Biochemist: How does a small helical protein cover a site where greasy methionines, valines and tyrosines lie among charged glutamates, spread over strands and loops? The target is a VOC domain-containing protein from Actinomycetota, and the design is a 67-residue minibinder.

Target sequence: MGQPIVHFEILGKDHAAIRDFYAAQFGWGMQEAMEGYTLVTTAEGSVAGAVGTPPEGLDRMVTLYIQVDSIDDALASIAKAGGATVVPRTVIPGMVTYAQFTDPAGNVVGLVESEMPAAE

Starting binder: SAEEALKRFLELLKEAGLSDEEIKKVEEALEEAKKELPDEEAFRKEFHMYIRLFPIKIALKKREKKQ

The two are predicted to dock like this:
Amino acid sequence: MGQPIVHFEILGKDHAAIRDFYAAQFGWGMQEAMEGYTLVTTAEGSVAGAVGTPPEGLDRMVTLYIQVDSIDDALASIAKAGGATVVPRTVIPGMVTYAQFTDPAGNVVGLVESEMPAAE
Amino acid sequence: SAEEALKRFLELLKEAGLSDEEIKKVEEALEEAKKELPDEEAFRKEFHMYIRLFPIKIALKKREKKQ
């Protein structure tokens, strides 16, 4: 069974216009979490995401996050398959562990690691 | 202000269904970052990563419960 998509981001400089567009066109729910970052809810049983400002230096980006068991293993396999690491495995304490990579076409895509079991 | 933004974020986490224990871990991590980082801009960048990534934590928790 394939690894799930757990989140998406639609980012642009005029983030309010993007928010209003997707709400009007698809009926998605919008809840501003902070200035420049709005949480997006979609159909029940579907993936949720966000709309917001892009990373510095970019005008726009659409991306998604794939859950994996091990980011190190995934990035190594990705490198052999024509991708590259953009953001290495990074722990955000109390929150998640994530990374970002480019696929062979240059799309930036995110990875998130399953939370560690309490076995320790 | 940074203090007001942090307070609102912790309230958002509670509304999103994080436990008091999970919220305490986030608060402690952000307070540590506030002490360790050199200025307000550096802390604000770190804080924005928490805002950006917490929906993923919620999504991961939901998937773990399906086991």
């Amino acid at each position: 069974m394939g690894q799930p998509i757990v989140h998406f981001e639609i980012l642009g400089k005029d983030h309010a216009a993007i928010r209003d567009f997707y709400a009007a066109q698809f009926g998605w729910g919008m809840q501003e979490a902070m200035e420049g970052y709005t949480l997006v809810t979609t159909a029940e049983g579907s993936v949720a995401g966000a709309v917001g400002t892009p990373p510095e230096g970019l005008d726009r980006m659409v991306t998604l996050y794939i859950q994996v068991d091990s980011i190190d293993d995934a990035l190594a396999s990705i490198a052999k398959a024509g991708g590259a690491t953009v953001v290495p495995r990074t722990v955000i304490p109390g929150m998640v562990t994530y990374a970002q990579f480019t696929d062979p076409a240059g799309n930036v895509v995110g990875l998130v690691e399953s939370e560690m079991p309490a076995a320790e | 202000s940074a203090e007001e933004a942090l307070k609102r974020f912790l309230e958002l986490l509670k509304e999103a269904g994080l436990s008091d224990e999970e919220i305490k871990k986030v608060e402690e991590a952000l307070e540590e970052a506030k002490k360790e980082l050199p200025d307000e801009e550096a802390f604000r960048k770190e804080f924005h990563m928490y805002i950006r990534l917490f929906p993923i934590k919620i999504a991961l928790k939901k998937r773990e419960k399906k086991q």

Structural biologist: It has to bury nonpolar surface without stranding polar groups away from water. All structures and effects on binding here are computed estimates, untested by experiment. Binder helix 3 makes most of the starting contacts, while helix 2 meets the target's P93, G94 and M95.

Biochemist: Take the starting design as the parent, to be replaced whenever a variant outranks it. What does F54L do in helix 3?

Structural biologist: It ranks lower. Binder F54 lies against target L39 and M95, whereas leucine reaches only M95. Binder K57 gains a hydrogen bond to the target's M95 backbone and contact with V96, but these apparently cannot make up for the ring's reach.

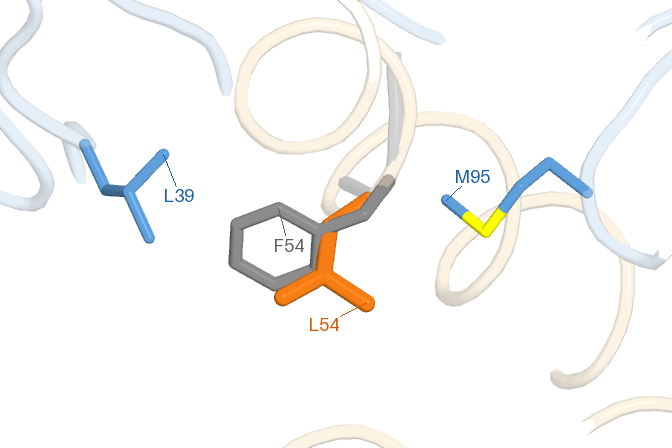
F54L is shown near target L39 and M95, with the old side chain gray, the new one orange and target residues blue. Each close-up shows one of several predicted models, with close polar atoms joined by dashes; the text follows the consensus of the predictions, so the two can differ.

Biochemist: What about L12Y+F54H+E64D?

Structural biologist: This variant scores below the parent. The more polar histidine also keeps target M95 and loses L39. Binder position 12, in helix 1, moves from target A33 to L39, and binder D64 remains near the like charge of target E115. Losing phenylalanine is a plausible cause, though the mutations aren't separated.

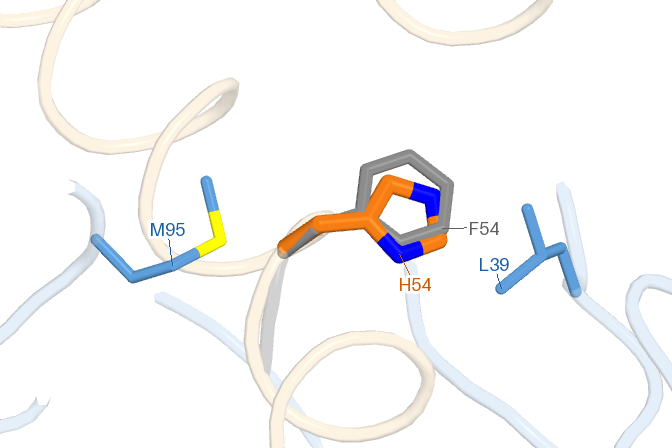
F54H is shown with target L39 and M95.

Biochemist: And F54V alone?

Structural biologist: It is predicted to weaken binding greatly. Valine only grazes target M95 and misses L39. Binder R52 also loses its packing against target E9 and its hydrogen bond to Y65, although binder L53 and K57 gain contacts. Position 54 seems to need a large hydrophobic group spanning that gap, so F54 stays.

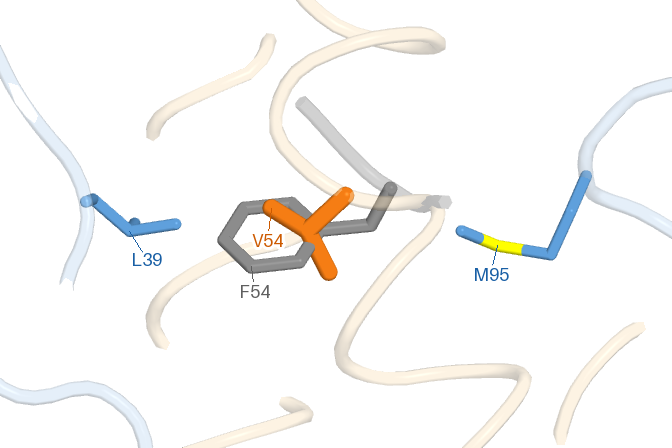
F54V appears beside target L39 and M95.

Biochemist: How does V26K fare in helix 2?

Structural biologist: It ranks far lower. Binder V26 nestles against target G94 and M95, and the lysine variant cannot be placed reliably on the target. Its contacts are therefore unknown, but a long, charged side chain probably suits this close nonpolar contact poorly.

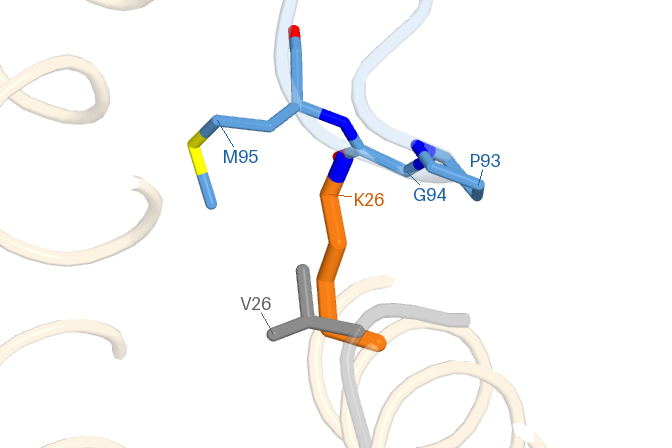
V26K is overlaid on the parent's pose, near target P93, G94 and M95.

Biochemist: Back in helix 3, what happens with L53A?

Structural biologist: The modelled interface improves, and this becomes the parent. Leucine touches target I92, V96 and Y98; alanine touches I92 and M95. Binder K25, H48 and M49 gain contacts with target G94, Y37 and I92, respectively. Meanwhile binder L12 leaves target A33, and binder Y50 loses its packing and hydrogen bond to target P93. The small, helix-friendly alanine may let its neighbours settle more comfortably.

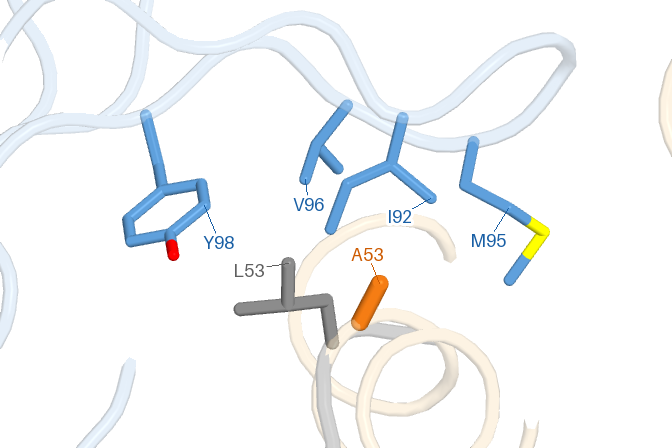
L53A is shown among target I92, M95, V96 and Y98.

Biochemist: With A53 in place, what does Y50L+K57R+A59V give?

Structural biologist: It scores far below the parent. Binder L50 only brushes target I92 and M95, which tyrosine covers. Binder R57 keeps target M95 but lacks lysine's salt bridge to E115, so preserving charge doesn't guarantee preserving an ion pair. Binder V59 still meets target V6, while helix 2 loses target G94. Any of these changes could contribute.

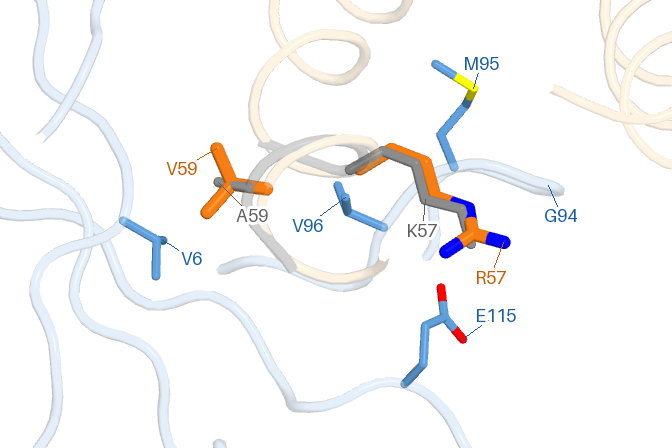
K57R and A59V are shown with target V6, G94, M95, V96 and E115.

Biochemist: What is the effect of I51V?

Structural biologist: The ranking is essentially unchanged, and the parent stays. Binder I51 contacts target M34, and valine contacts both M34 and Y37. Either branched hydrophobic side chain appears adequate.

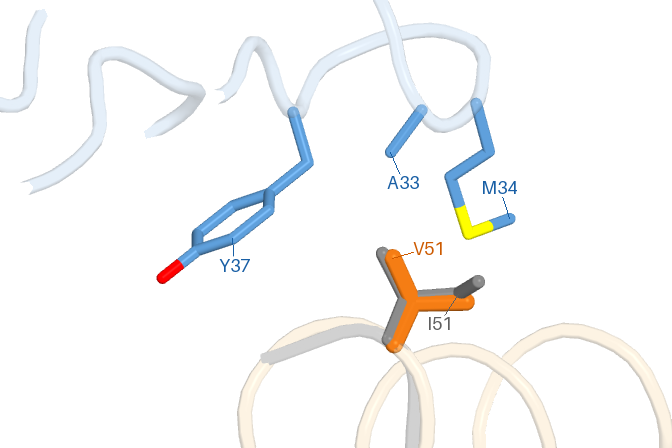
I51V appears with target A33, M34 and Y37.

Biochemist: And F9H+R52H+K57N?

Structural biologist: That combination is expected to hurt badly. In the parent, binder F9 in helix 1 touches target M95, binder R52 pairs with target E9 and hydrogen-bonds to Y65, and binder K57 pairs with target E115. The variant has no dependable placement. Removing positive partners for both glutamates could explain this, but no single mutation can be blamed.

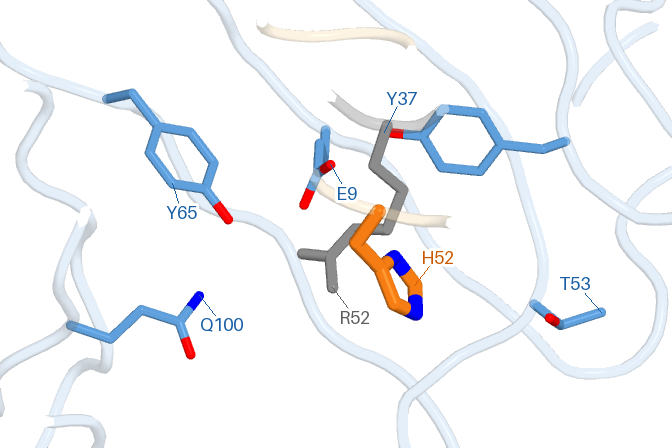
R52H is shown with target E9, Y37, T53, Y65 and Q100.

Biochemist: What comes of H48M+I56L+E64A, all in helix 3?

Structural biologist: It ranks higher, and all three mutations join L53A in the new parent. Binder M48 retains target M34 and Y37, and binder L56 retains target H7, Y65, V96 and V112. E64A removes a negative charge near target E115. Binder F47 gains target M34, although binder M49 loses target Y98 and binder R52 loses its hydrogen bond to target Y65. Reduced repulsion and better nonpolar fit are both plausible, and their shares are unresolved.

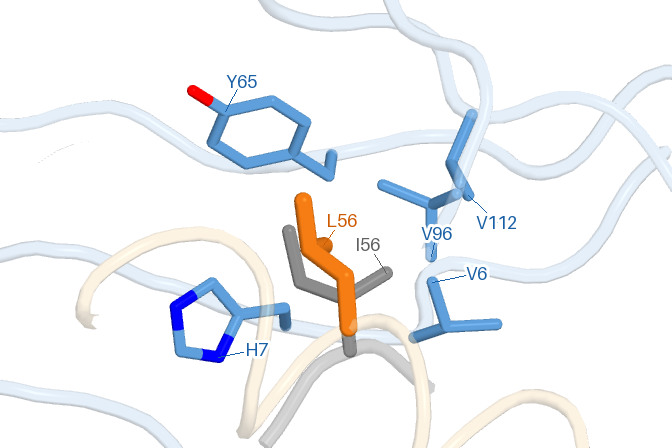
I56L is shown among target V6, H7, Y65, V96 and V112.

Biochemist: What does A2K do to this parent?

Structural biologist: It scores about level and isn't adopted. Neither residue, at the beginning of binder helix 1, makes a persistent contact with the target.

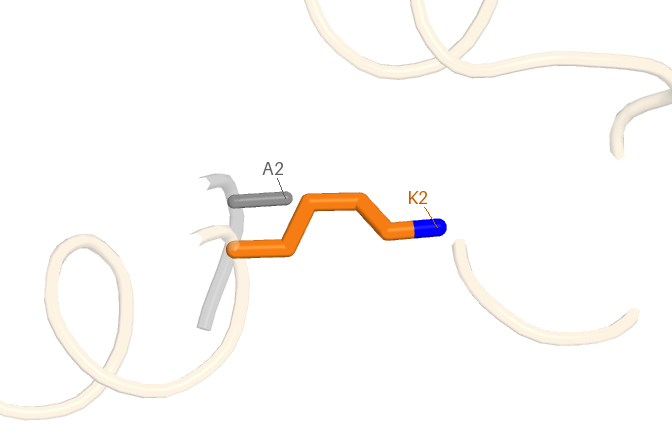
A2K is shown with no target residue close enough to draw.

Biochemist: How does I51V behave in this background?

Structural biologist: Again, predicted binding hardly changes. Both side chains rest against target M34 and Y37, suggesting that isoleucine's extra carbon adds little. The parent keeps I51.

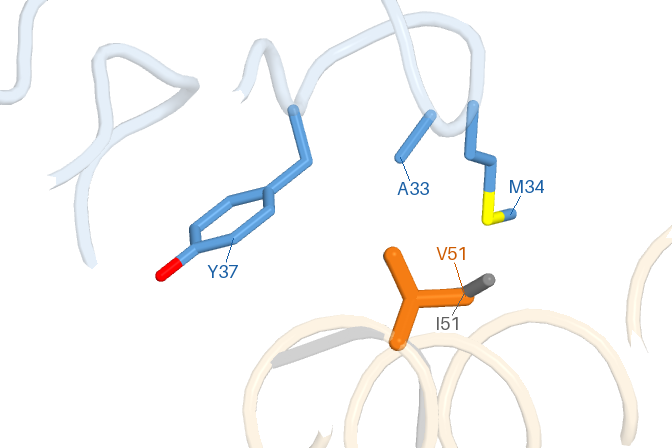
I51V is shown beside target A33, M34 and Y37.

Biochemist: What about L56S?

Structural biologist: The modelled interface deteriorates. Serine hydrogen-bonds to target H7 and still touches V112, but gives up Y65 and V96. Binder A53, F54 and K57 also lose some packing, although binder R52 regains its hydrogen bond to target Y65. The polar gains seem a poor trade for filling this pocket as leucine or isoleucine does.

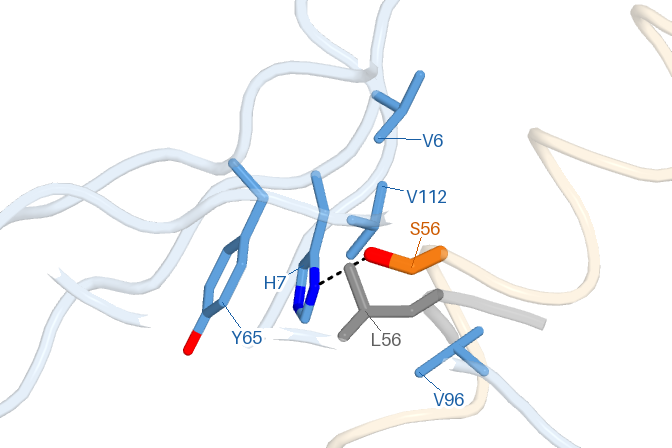
L56S appears among target V6, H7, Y65, V96 and V112.

Biochemist: And E11K, a charge reversal in helix 1?

Structural biologist: It is expected neither to help nor to hurt, so the parent stands. Binder position 11 has no lasting contact with the target in either form, which probably explains the indifference.

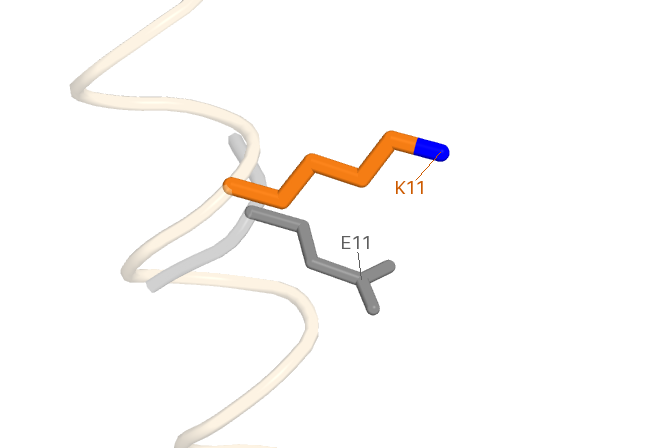
E11K is shown without target residues, none being near enough to draw.

Biochemist: How does L13I+A16H+K25E compare?

Structural biologist: It ranks below the parent. In binder helix 1, I13 keeps target M95 and H16 skims target Q31. In helix 2, E25 touches target P93 as well as G94. Binder Y50 loses target M95, while binder L18 gains it. These mixed changes don't clearly explain the decline.

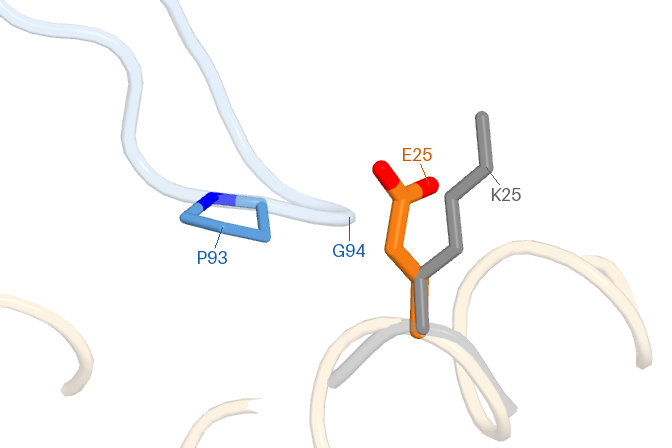
K25E is shown near target P93 and G94.

Biochemist: What does K65A do near the end of helix 3?

Structural biologist: It makes no appreciable difference to the ranking and isn't carried forward. Neither lysine nor alanine consistently reaches the target from there.

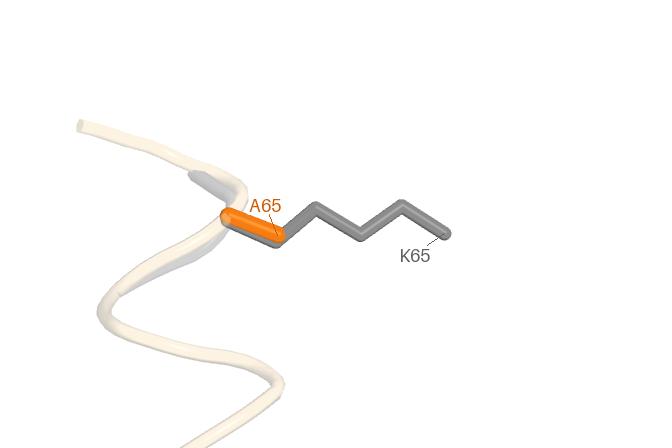
K65A appears with no target residue within drawing distance.

Biochemist: And R44L, earlier in that helix?

Structural biologist: The variant ranks alongside the parent, which is retained. Binder R44 leans against target M34, while leucine makes only glancing contact. That particular interaction seems to contribute little.

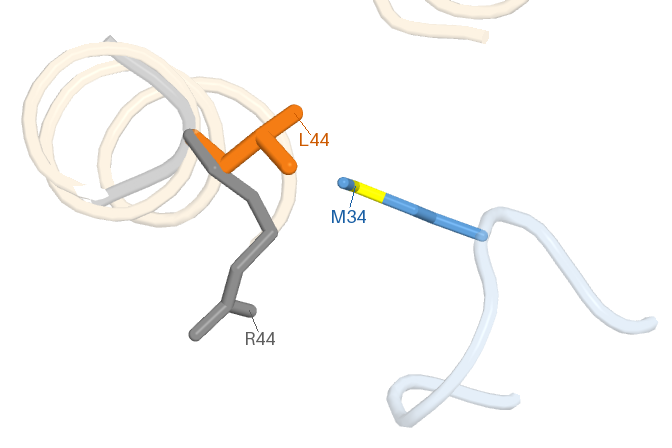
R44L is shown beside target M34.

Biochemist: What happens with R52D?

Structural biologist: Binding is predicted to weaken sharply. Binder R52 forms a salt bridge with target E9 and lies along Y37. Aspartate loses the bridge and scarcely reaches Y37. Being short and negative, it presumably fails on both reach and charge, which also fits the poor result of the combination containing R52H.

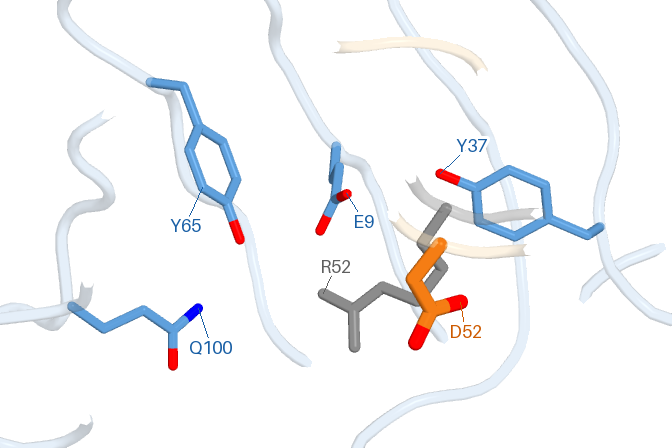
R52D is shown with target E9, Y37, Y65 and Q100.

Biochemist: What about F9W in helix 1?

Structural biologist: It scores below the parent, so F9 stays. Both rings make only marginal contact with target M95, leaving the result unexplained by the interface. The bulkier tryptophan might disturb the binder's own packing, but that is conjecture.

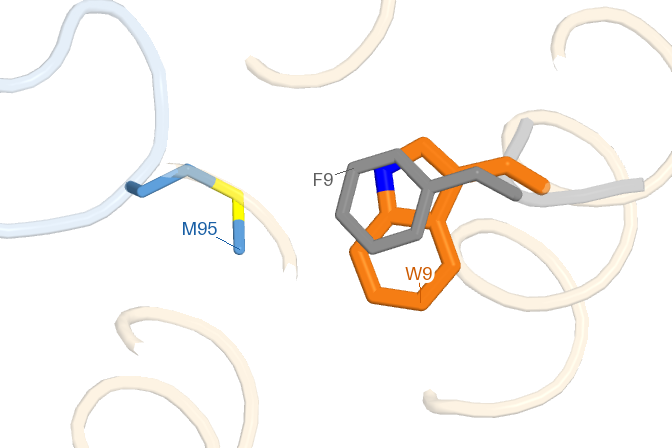
F9W appears near target M95.

Biochemist: Which design is best overall?

Structural biologist: The one carrying H48M+L53A+I56L+E64A. It ranks far above the starting design, and its interface is predicted with confidence.

Final binder: SAEEALKRFLELLKEAGLSDEEIKKVEEALEEAKKELPDEEAFRKEFMMYIRAFPLKIALKKRAKKQ

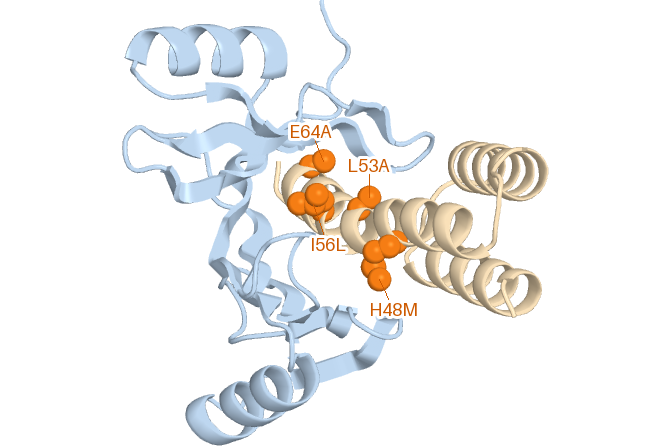
The whole final complex is shown with the target pale blue, the binder pale orange and side chains that differ from the start as orange spheres.

Biochemist: So what does this target want from a binder?

Structural biologist: The predictions favor a largely hydrophobic face on helix 3, with positive charges placed to meet the target's glutamates. The clearest preferences are phenylalanine at binder position 54, spanning target L39 and M95; arginine at 52, pairing with target E9; and a bulky aliphatic residue such as leucine at 56, against target H7, Y65, V96 and V112. Position 53 does better with alanine than leucine, so more bulk isn't always useful. In helix 2, a compact nonpolar valine at 26 suits target G94 and M95.

With less certainty, because the evidence comes from combined mutations, they favor keeping binder Y50 against target I92 and M95, methionine at binder position 48, and lysine at 57 with a neutral residue at 64 near target E115. Binder position 51 accepts isoleucine or valine, and positions 2, 11, 44 and 65 tolerate the substitutions tried. The changes to avoid, by these predictions, are a smaller residue at 54, a small polar one at 56, lysine at 26 and an acid at 52.